# Editing a nanobody against a LytTR family protein

The surface this nanobody covers lies toward the C-terminal end of its target, where helices and strands lead into a loop-like tail. The target is a LytTR family DNA-binding domain-containing protein from Brevundimonas, and the sequence may represent just one domain. All structures and binding effects described here come from computation, and none has been measured in a laboratory.

Target sequence: FWLAGERQRRVREPAPPATFEIRDGARRLRVPVRDIVAVSSAGNYVEFRLEDGRRPLMRATLASIEAALGAQGLIRVHRAWVIHPARVTALAPDGSGDWTVQLGDLAVPLSRRFPQALAALRTDAVPEAT

Starting nanobody (VHH, 117 residues): QVQLQESGGGLVQPGGSLRLSCAASGSGGFFAILGWYRQAPGKQRELVAAIGVLGKAKYADSVKGRFTISRDNAKNTVYLQMNSLKPEDTAVYYCTAININTLAEYWGQGTQVTVSS

Co-folded model of the target and the binder:
Amino acid sequence: FWLAGERQRRVREPAPPATFEIRDGARRLRVPVRDIVAVSSAGNYVEFRLEDGRRPLMRATLASIEAALGAQGLIRVHRAWVIHPARVTALAPDGSGDWTVQLGDLAVPLSRRFPQALAALRTDAVPEAT
Amino acid sequence: QVQLQESGGGLVQPGGSLRLSCAASGSGGFFAILGWYRQAPGKQRELVAAIGVLGKAKYADSVKGRFTISRDNAKNTVYLQMNSLKPEDTAVYYCTAININTLAEYWGQGTQVTVSS
């Protein structure tokens, strides 16, 4: 802020961090989206991998999670995985045409069927100015 | 609403340096691709640099070796270190961000960089 009084009259407050509600049966757990490392499919459920090590389950499809969290920047990398790109620590080809995404201690497959996810992690999709 | 706020522009002599910063705020979430464009008067916008999540960068040929892009993923912030500035670097510099899922492109308001003796 340049001058608190003058500038604040015309500048809105910073938005609070985005959160997501995980509904695990009757229990409701609201977490910051930045704390969601990854989400995997588990039958009729999805399993969240939170930064603090918790792994809550929620009855949902992975497609519904992708839709709900995509606007927050989480990306689908595999038919069974959505990840938070800010948590990625490494990316390496696995020799099959697919890739392994490292999220700290968690290794997640990135399928060649998700080329936009690969491009986003590698910076291949930079738009032209025109 | 996503807001990109540039800072660090100004007037500098040829051969000088500036560091631009841009913080993304609001409800737009994390951006896998961040970048800088510039536009001089009467010219088209051109890409200066872009950077991905893992720190891989692309540069325009005209700035390679002189400019360095970097990012802080925890702060959702991108930086442009501009060294060995030349008069032809004079432009309005825009921070850009892309949500790869929605393909939405976000642009800052721009910061003026003027390189003049």

Numbering runs sequentially along each chain rather than following an antibody scheme. Every edit is in the binder, and each variant is compared with the current lead, initially the starting design.

## Ser27Leu

What happens when CDR1's Ser27 becomes leucine?

Prediction: The edit is strongly deleterious. Ser27 uses its backbone to hydrogen-bond to target Gln72, whereas the variant cannot be placed reliably on the target. Leucine has the same backbone groups, so the contacts do not explain the loss. The starting design remains the current lead.

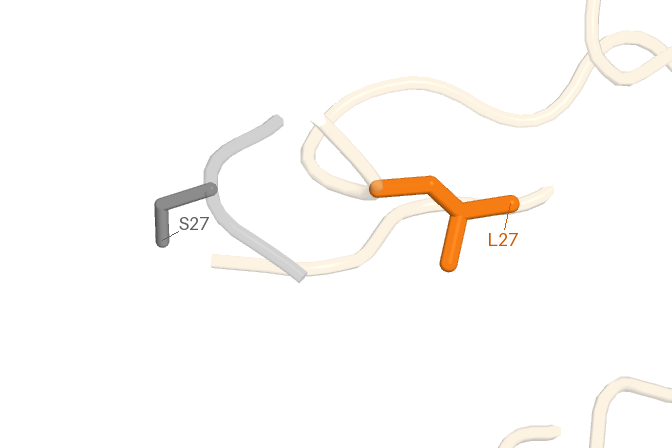
Ser27Leu laid onto the earlier pose, with no target residue near enough to draw; close-ups show old side chains in gray, new ones in orange and target residues in blue. Only one of the repeated predictions is pictured each time, with dashes for its possible hydrogen bonds; the text follows the consensus of the predictions, so the two can differ.

## Phe30Arg

How does arginine fare in place of Phe30 in CDR1?

Prediction: Binding is expected to be much weaker. Phe30 rests against target His84, Pro85 and Ala86 and forms a backbone-to-backbone hydrogen bond with target Gln72. With arginine, no dependable complex emerges. A flexible, charged chain probably suits this patch less well than a flat, nonpolar ring. The edit is dropped.

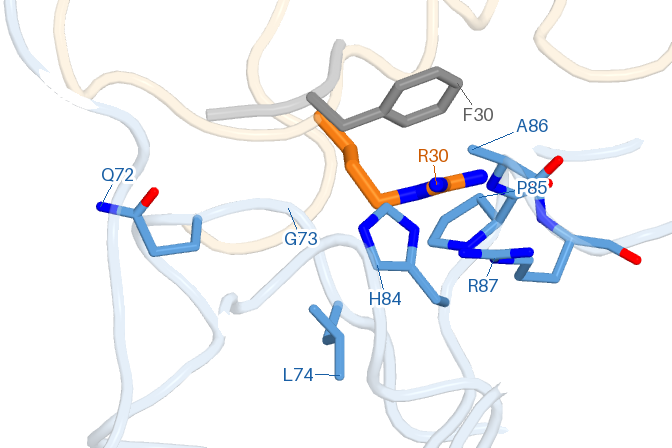
Phe30Arg laid onto the earlier pose, with target residues including Gln72, His84, Pro85 and Ala86.

## Ile100Gly

What follows from replacing CDR3's Ile100 with glycine?

Prediction: The edit is beneficial. Ile100 leans on target Ala120, while glycine only grazes Ala120 and Ile75. Binder Ala32 now meets Ala120, and the framework engages the target's tail, Tyr37 against Thr130 and Leu47 through a backbone hydrogen bond with Glu128.

In exchange, binder Val53 leaves target Leu121, Lys58 leaves Val126, and Asn101 loses its bond to the Gly70 backbone. Removing bulk may let the nanobody settle more favorably. This variant becomes the current lead.

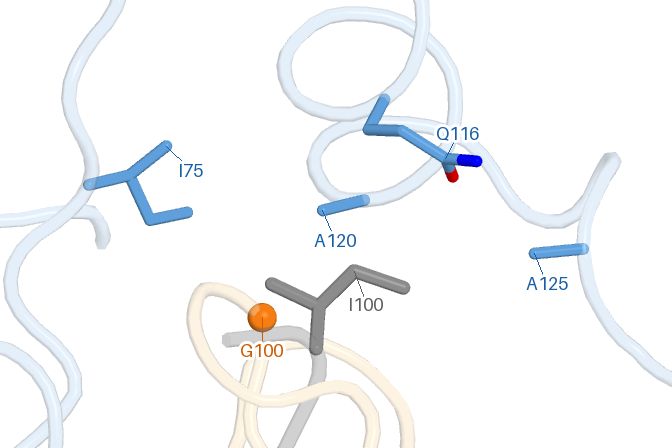
Ile100Gly with target Ile75, Gln116, Ala120 and Ala125.

## Ile33Ala

What is the effect of alanine at position 33 in CDR1?

Prediction: A large loss is predicted. In the current lead, Ile33 touches target Ala120 in a helix and Val126 in the tail. The alanine variant has no well-defined placement, plausibly because a methyl group cannot span these nonpolar partners. Ile33 stays.

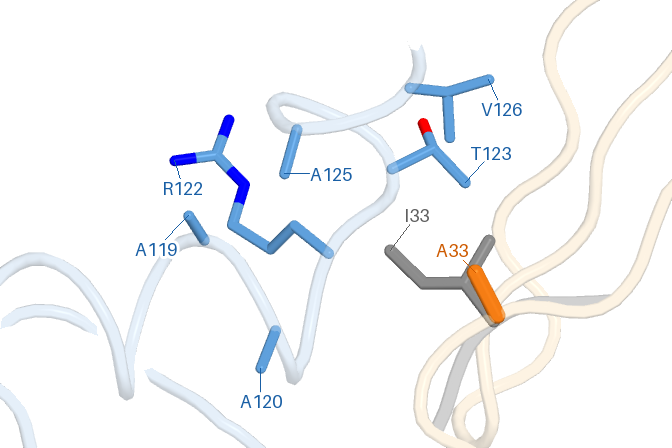
Ile33Ala laid onto the earlier pose, with target residues including Ala120, Ala125 and Val126.

## Phe30Val

How does the design respond to valine at CDR1 position 30?

Prediction: The variant is far inferior by the score. The Phe30 contacts with target Gln72, His84, Pro85 and Ala86 give way to an uncertain pose. Valine is nonpolar but short and branched, which suggests that hydrophobicity alone is insufficient here. It is not kept.

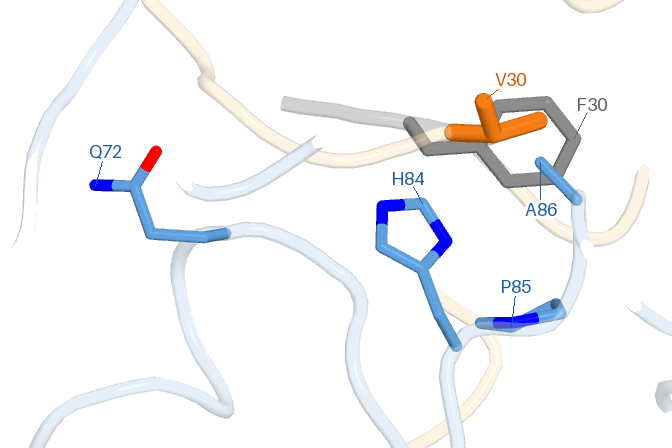
Phe30Val with target Gln72, His84, Pro85 and Ala86.

## Phe30Tyr

What happens when the same binder position carries tyrosine?

Prediction: This edit is predicted to be strongly deleterious. Tyrosine retains the ring that lies against target His84, Pro85 and Ala86, yet the variant finds no reliable binding position. Its added hydroxyl may lack room or a polar partner. The current lead keeps Phe30.

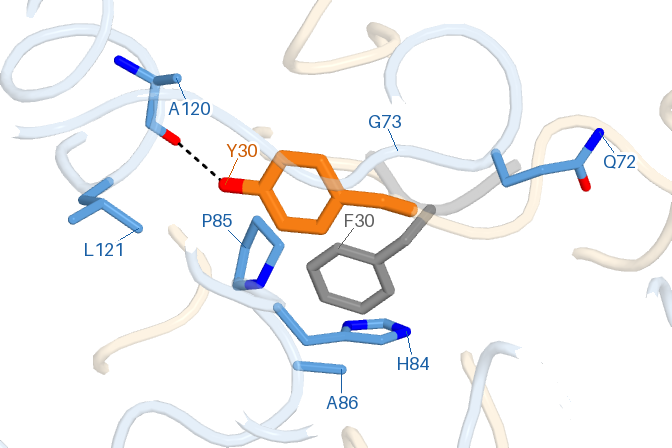
Phe30Tyr with target residues including Gln72, His84, Pro85, Ala86 and Leu121.

## Lys56Asn

What comes of exchanging CDR2's Lys56 for asparagine?

Prediction: Predicted binding is stronger. Lys56 holds a positive charge near the likewise positive target Arg122. Neutral Asn56 instead hydrogen-bonds to that arginine's backbone, and binder Ile33 gains contact with target Thr123. Relief of repulsion is a likely contributor, perhaps helped by the new bond. The current lead now carries Ile100Gly and Lys56Asn.

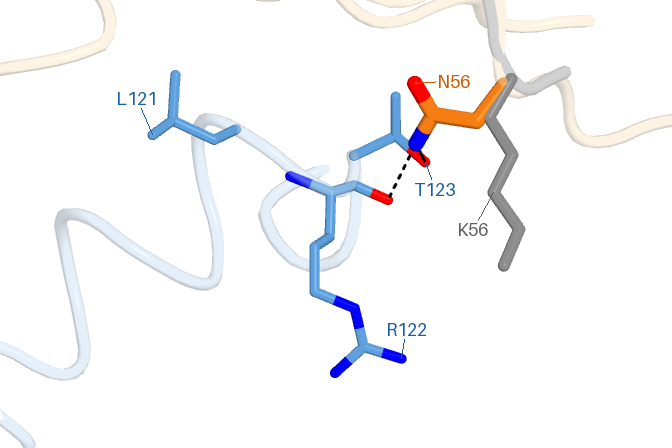
Lys56Asn with target Leu121, Arg122 and Thr123.

## Leu103Gln

How does glutamine fare in place of Leu103 in CDR3?

Prediction: The result is a large predicted loss. Both side chains lie against target Gln116, but in the variant binder Ile33 loses target Val126. A polar amide may cover the Gln116 side chain less favorably than leucine does, though the contacts only partly account for so large a drop. Leu103 stays.

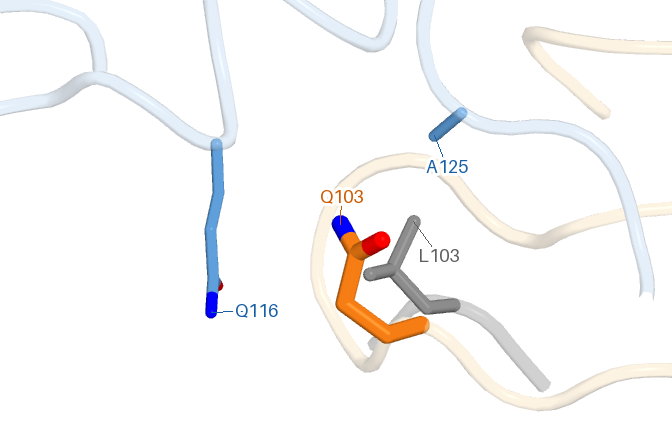
Leu103Gln with target Gln116 and Ala125.

## Gly100Thr

What does threonine do at CDR3 position 100?

Prediction: The variant is much inferior by the score. Where glycine brushes target Ile75, Gln116 and Ala120, threonine presses on Ala120 and hydrogen-bonds to the Gly73 backbone.

Its neighbors shift. Binder Asn99 loses its bond to target Gly70, and binder Asn101 trades Ile75 and the Arg76 backbone for backbone bonds with Gly70 and Leu74. A branched side chain seems to displace the loop at a cost the new bonds do not repay. Gly100 is retained.

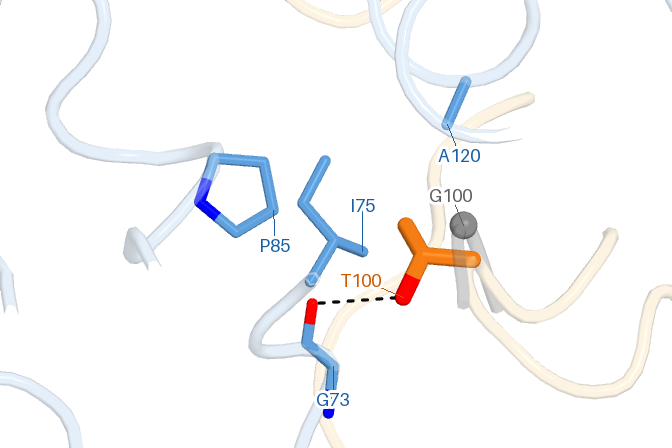
Gly100Thr with target Gly73, Ile75, Pro85 and Ala120.

## Leu103His

What follows when CDR3's Leu103 becomes histidine?

Prediction: Binding is computed to be much weaker. Leucine's contact with target Gln116 gives way to a complex too uncertain to interpret. Histidine, like glutamine, is more polar than leucine, so the position may favor an aliphatic side chain. The current lead is unchanged.

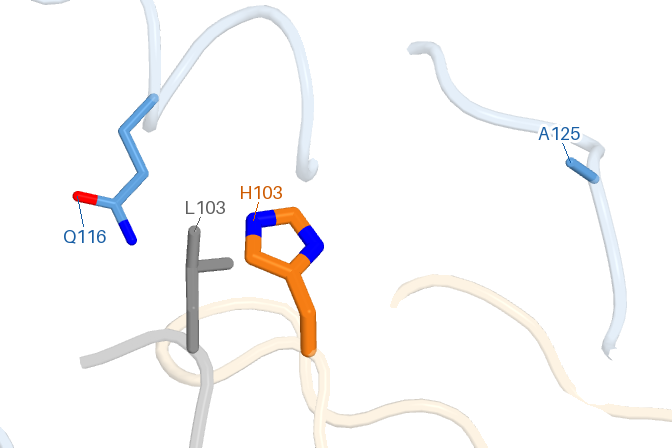
Leu103His with target Gln116 and Ala125.

## Asn101Gly

What is the effect of glycine in place of CDR3's Asn101?

Prediction: A large gain is predicted. Asn101 sits against target Gly70 and Ile75, hydrogen-bonds to the Arg76 backbone, and bonds through its own backbone to Gln116. Glycine merely skims Gly70, Gly73, Leu74 and Ile75.

Binder Thr102 now reaches target Gly70, while binder Lys58 lies along Thr123 and bonds to the Asp124 backbone. Binder Ser27, Ile33 and Asn56 lose their links to target Gln72, Thr123 and Arg122, respectively. A smaller, more flexible CDR3 may permit a better overall fit, even at the expense of hydrogen bonds. Asn101Gly joins the earlier glycine and asparagine edits in the current lead.

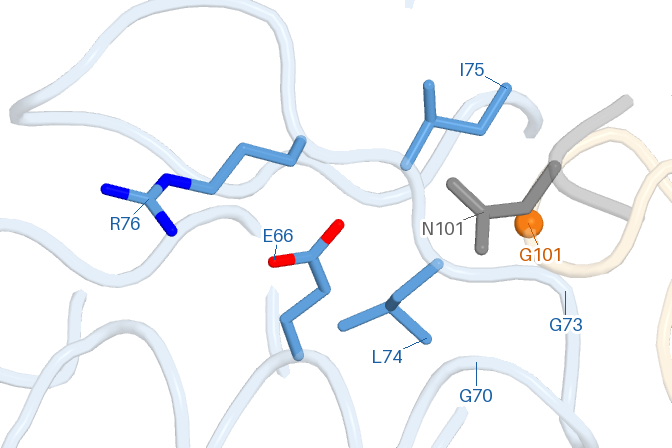
Asn101Gly with target residues including Gly70, Gly73, Leu74, Ile75 and Arg76.

## Phe30Met

How does the design respond to methionine at CDR1 position 30?

Prediction: The edit is strongly deleterious. Methionine preserves both the backbone bond to target Gln72 and the contacts with His84, Pro85 and Ala86, so the list of partners offers no explanation. Considering all the replacements here, the rigid, unsubstituted phenyl ring probably fits most closely. Phe30 remains.

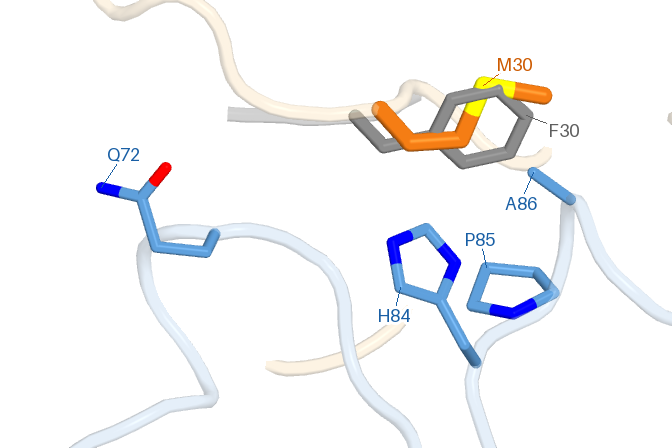
Phe30Met with target Gln72, His84, Pro85 and Ala86.

## Lys58Asn

What happens when CDR2's Lys58 becomes asparagine?

Prediction: Predicted binding is weaker. Lysine runs along target Thr123 and hydrogen-bonds to the backbone of Asp124 and Val126, whereas asparagine bonds only to Thr123.

Contacts along the target's tail also change. Binder Ile33 moves from Val126 to Thr123 and Ala125, Tyr37 moves from Thr130 to Pro127, and Gln44 loses Ala129. Lysine's reach, and perhaps its charge beside this acidic stretch, may help position the tail. Lys58 is kept.

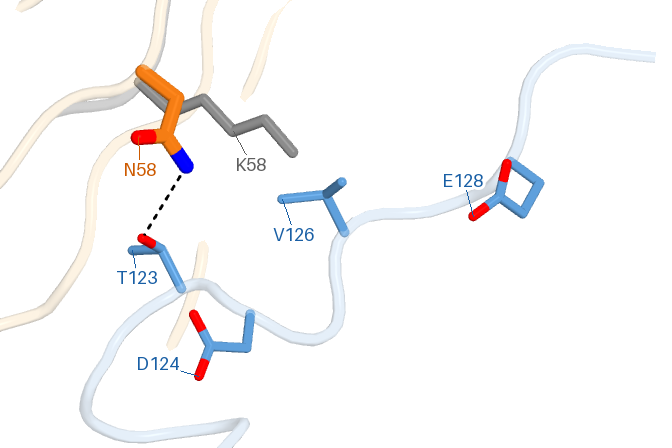
Lys58Asn with target Thr123, Asp124, Val126 and Glu128.

## Gly101Tyr

What does tyrosine do at CDR3 position 101?

Prediction: The variant is far inferior by the score. Glycine makes light contact with target Gly70, Gly73, Leu74 and Ile75, while the tyrosine variant cannot be positioned with confidence. Since glycine also outperforms asparagine, this spot probably offers little room or requires a flexible backbone. Gly101 stays.

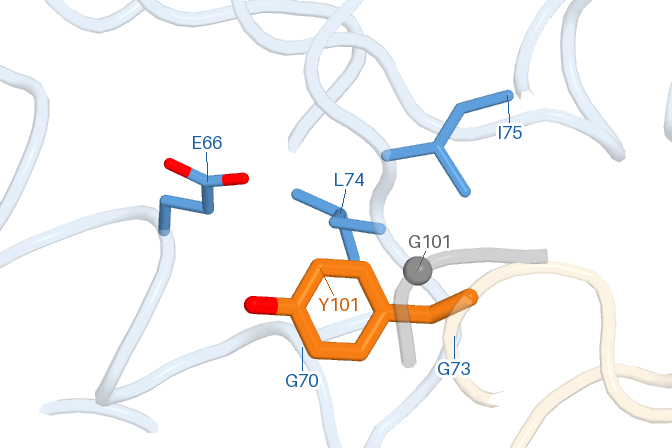
Gly101Tyr with target Glu66, Gly70, Gly73, Leu74 and Ile75.

## Gly100Val

How does valine fare at CDR3 position 100?

Prediction: A large loss is expected. Valine makes fuller contact than glycine with target Ile75 and Ala120, but the tail rearranges. Binder Tyr37 shifts from target Thr130 to Pro127, Gln44 shifts from Ala129 to Thr130, and Ile33 gains Ala125. Binder Arg45 loses its backbone bond with Thr130.

Isoleucine, threonine and valine all branch next to the backbone and all trail glycine, suggesting that such bulk hinders the fit. The edit is set aside.

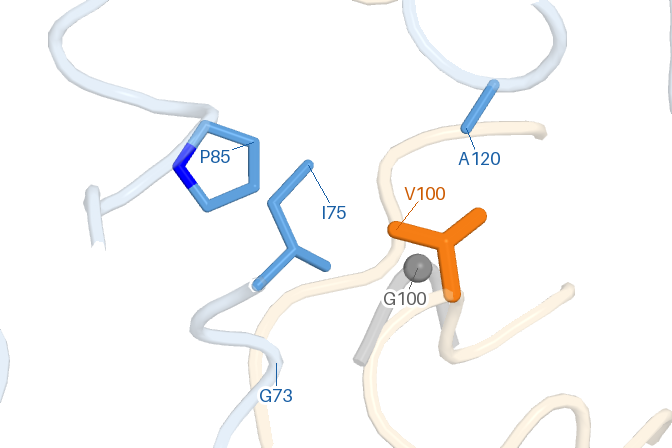
Gly100Val with target Gly73, Ile75, Pro85 and Ala120.

## Leu54Lys

What comes of exchanging CDR2's Leu54 for lysine?

Prediction: The edit is predicted to be deleterious. Leucine covers target Val88, Thr89 and Ala90 at the start of a strand, while lysine keeps Val88 and Thr89 but loses Ala90. A charged chain is likely a poorer match for this largely nonpolar patch. Leu54 is retained.

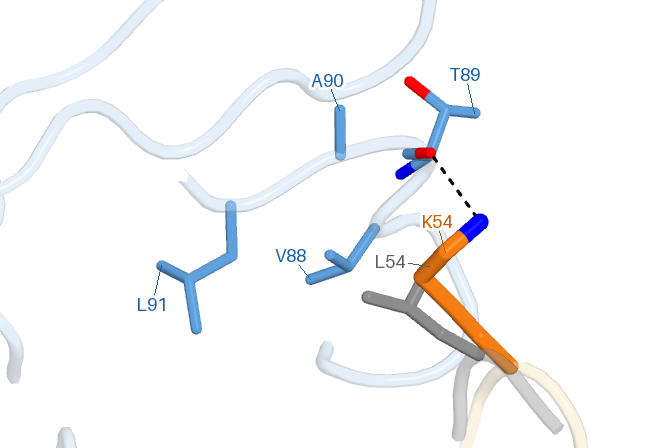
Leu54Lys with target Val88, Thr89, Ala90 and Leu91.

## Ser27Arg

What follows when CDR1's Ser27 becomes arginine?

Prediction: The edit is neutral. In the current lead, serine only glances off target Gln72, and arginine makes no lasting contact with the target. Size alone therefore seems unlikely to explain the earlier leucine result, although that variant came from a different lead. Ser27 stays.

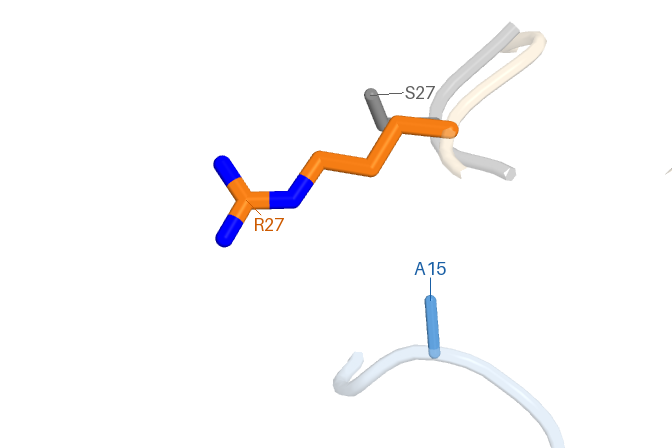
Ser27Arg with target Ala15.

## The resulting design

The best design overall carries Lys56Asn, Ile100Gly and Asn101Gly. It is far superior to the start by the score, and its interface is predicted with confidence.

Final sequence: QVQLQESGGGLVQPGGSLRLSCAASGSGGFFAILGWYRQAPGKQRELVAAIGVLGNAKYADSVKGRFTISRDNAKNTVYLQMNSLKPEDTAVYYCTAINGGTLAEYWGQGTQVTVSS

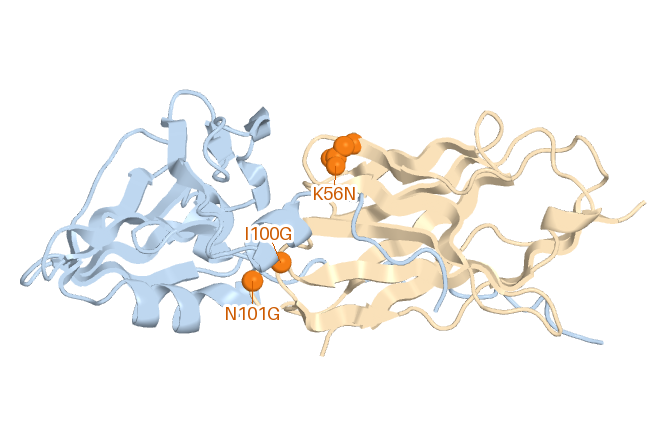
The whole final complex, with the target in pale blue, the binder in pale orange and the side chains that differ from the start as orange spheres.

## What this target wants from a binder

The predictions favor specific nonpolar contacts: binder Phe30 against target His84, Pro85 and Ala86, Ile33 across Ala120 and Val126, Leu54 on Val88 through Ala90, and Leu103 against Gln116. Position 30 appears especially selective, with even tyrosine and methionine faring much worse.

In CDR3, they favor glycine at 100 and 101, near target Ile75, while binder Asn99 bonds to the backbone of Gly70 and Ala71. In CDR2, they favor neutral asparagine at 56, although its bond to target Arg122 does not persist, and a long, positive lysine at 58. Binder framework residues Tyr37, Gln44, Arg45 and Leu47 also hold the modelled tail, but their side-chain preferences are untested.

The predictions argue against bulk at binder positions 100 and 101, a shortened side chain at 33 or 58, polar replacements at 54 or 103, leucine at 27, and positive charge beside target Arg122.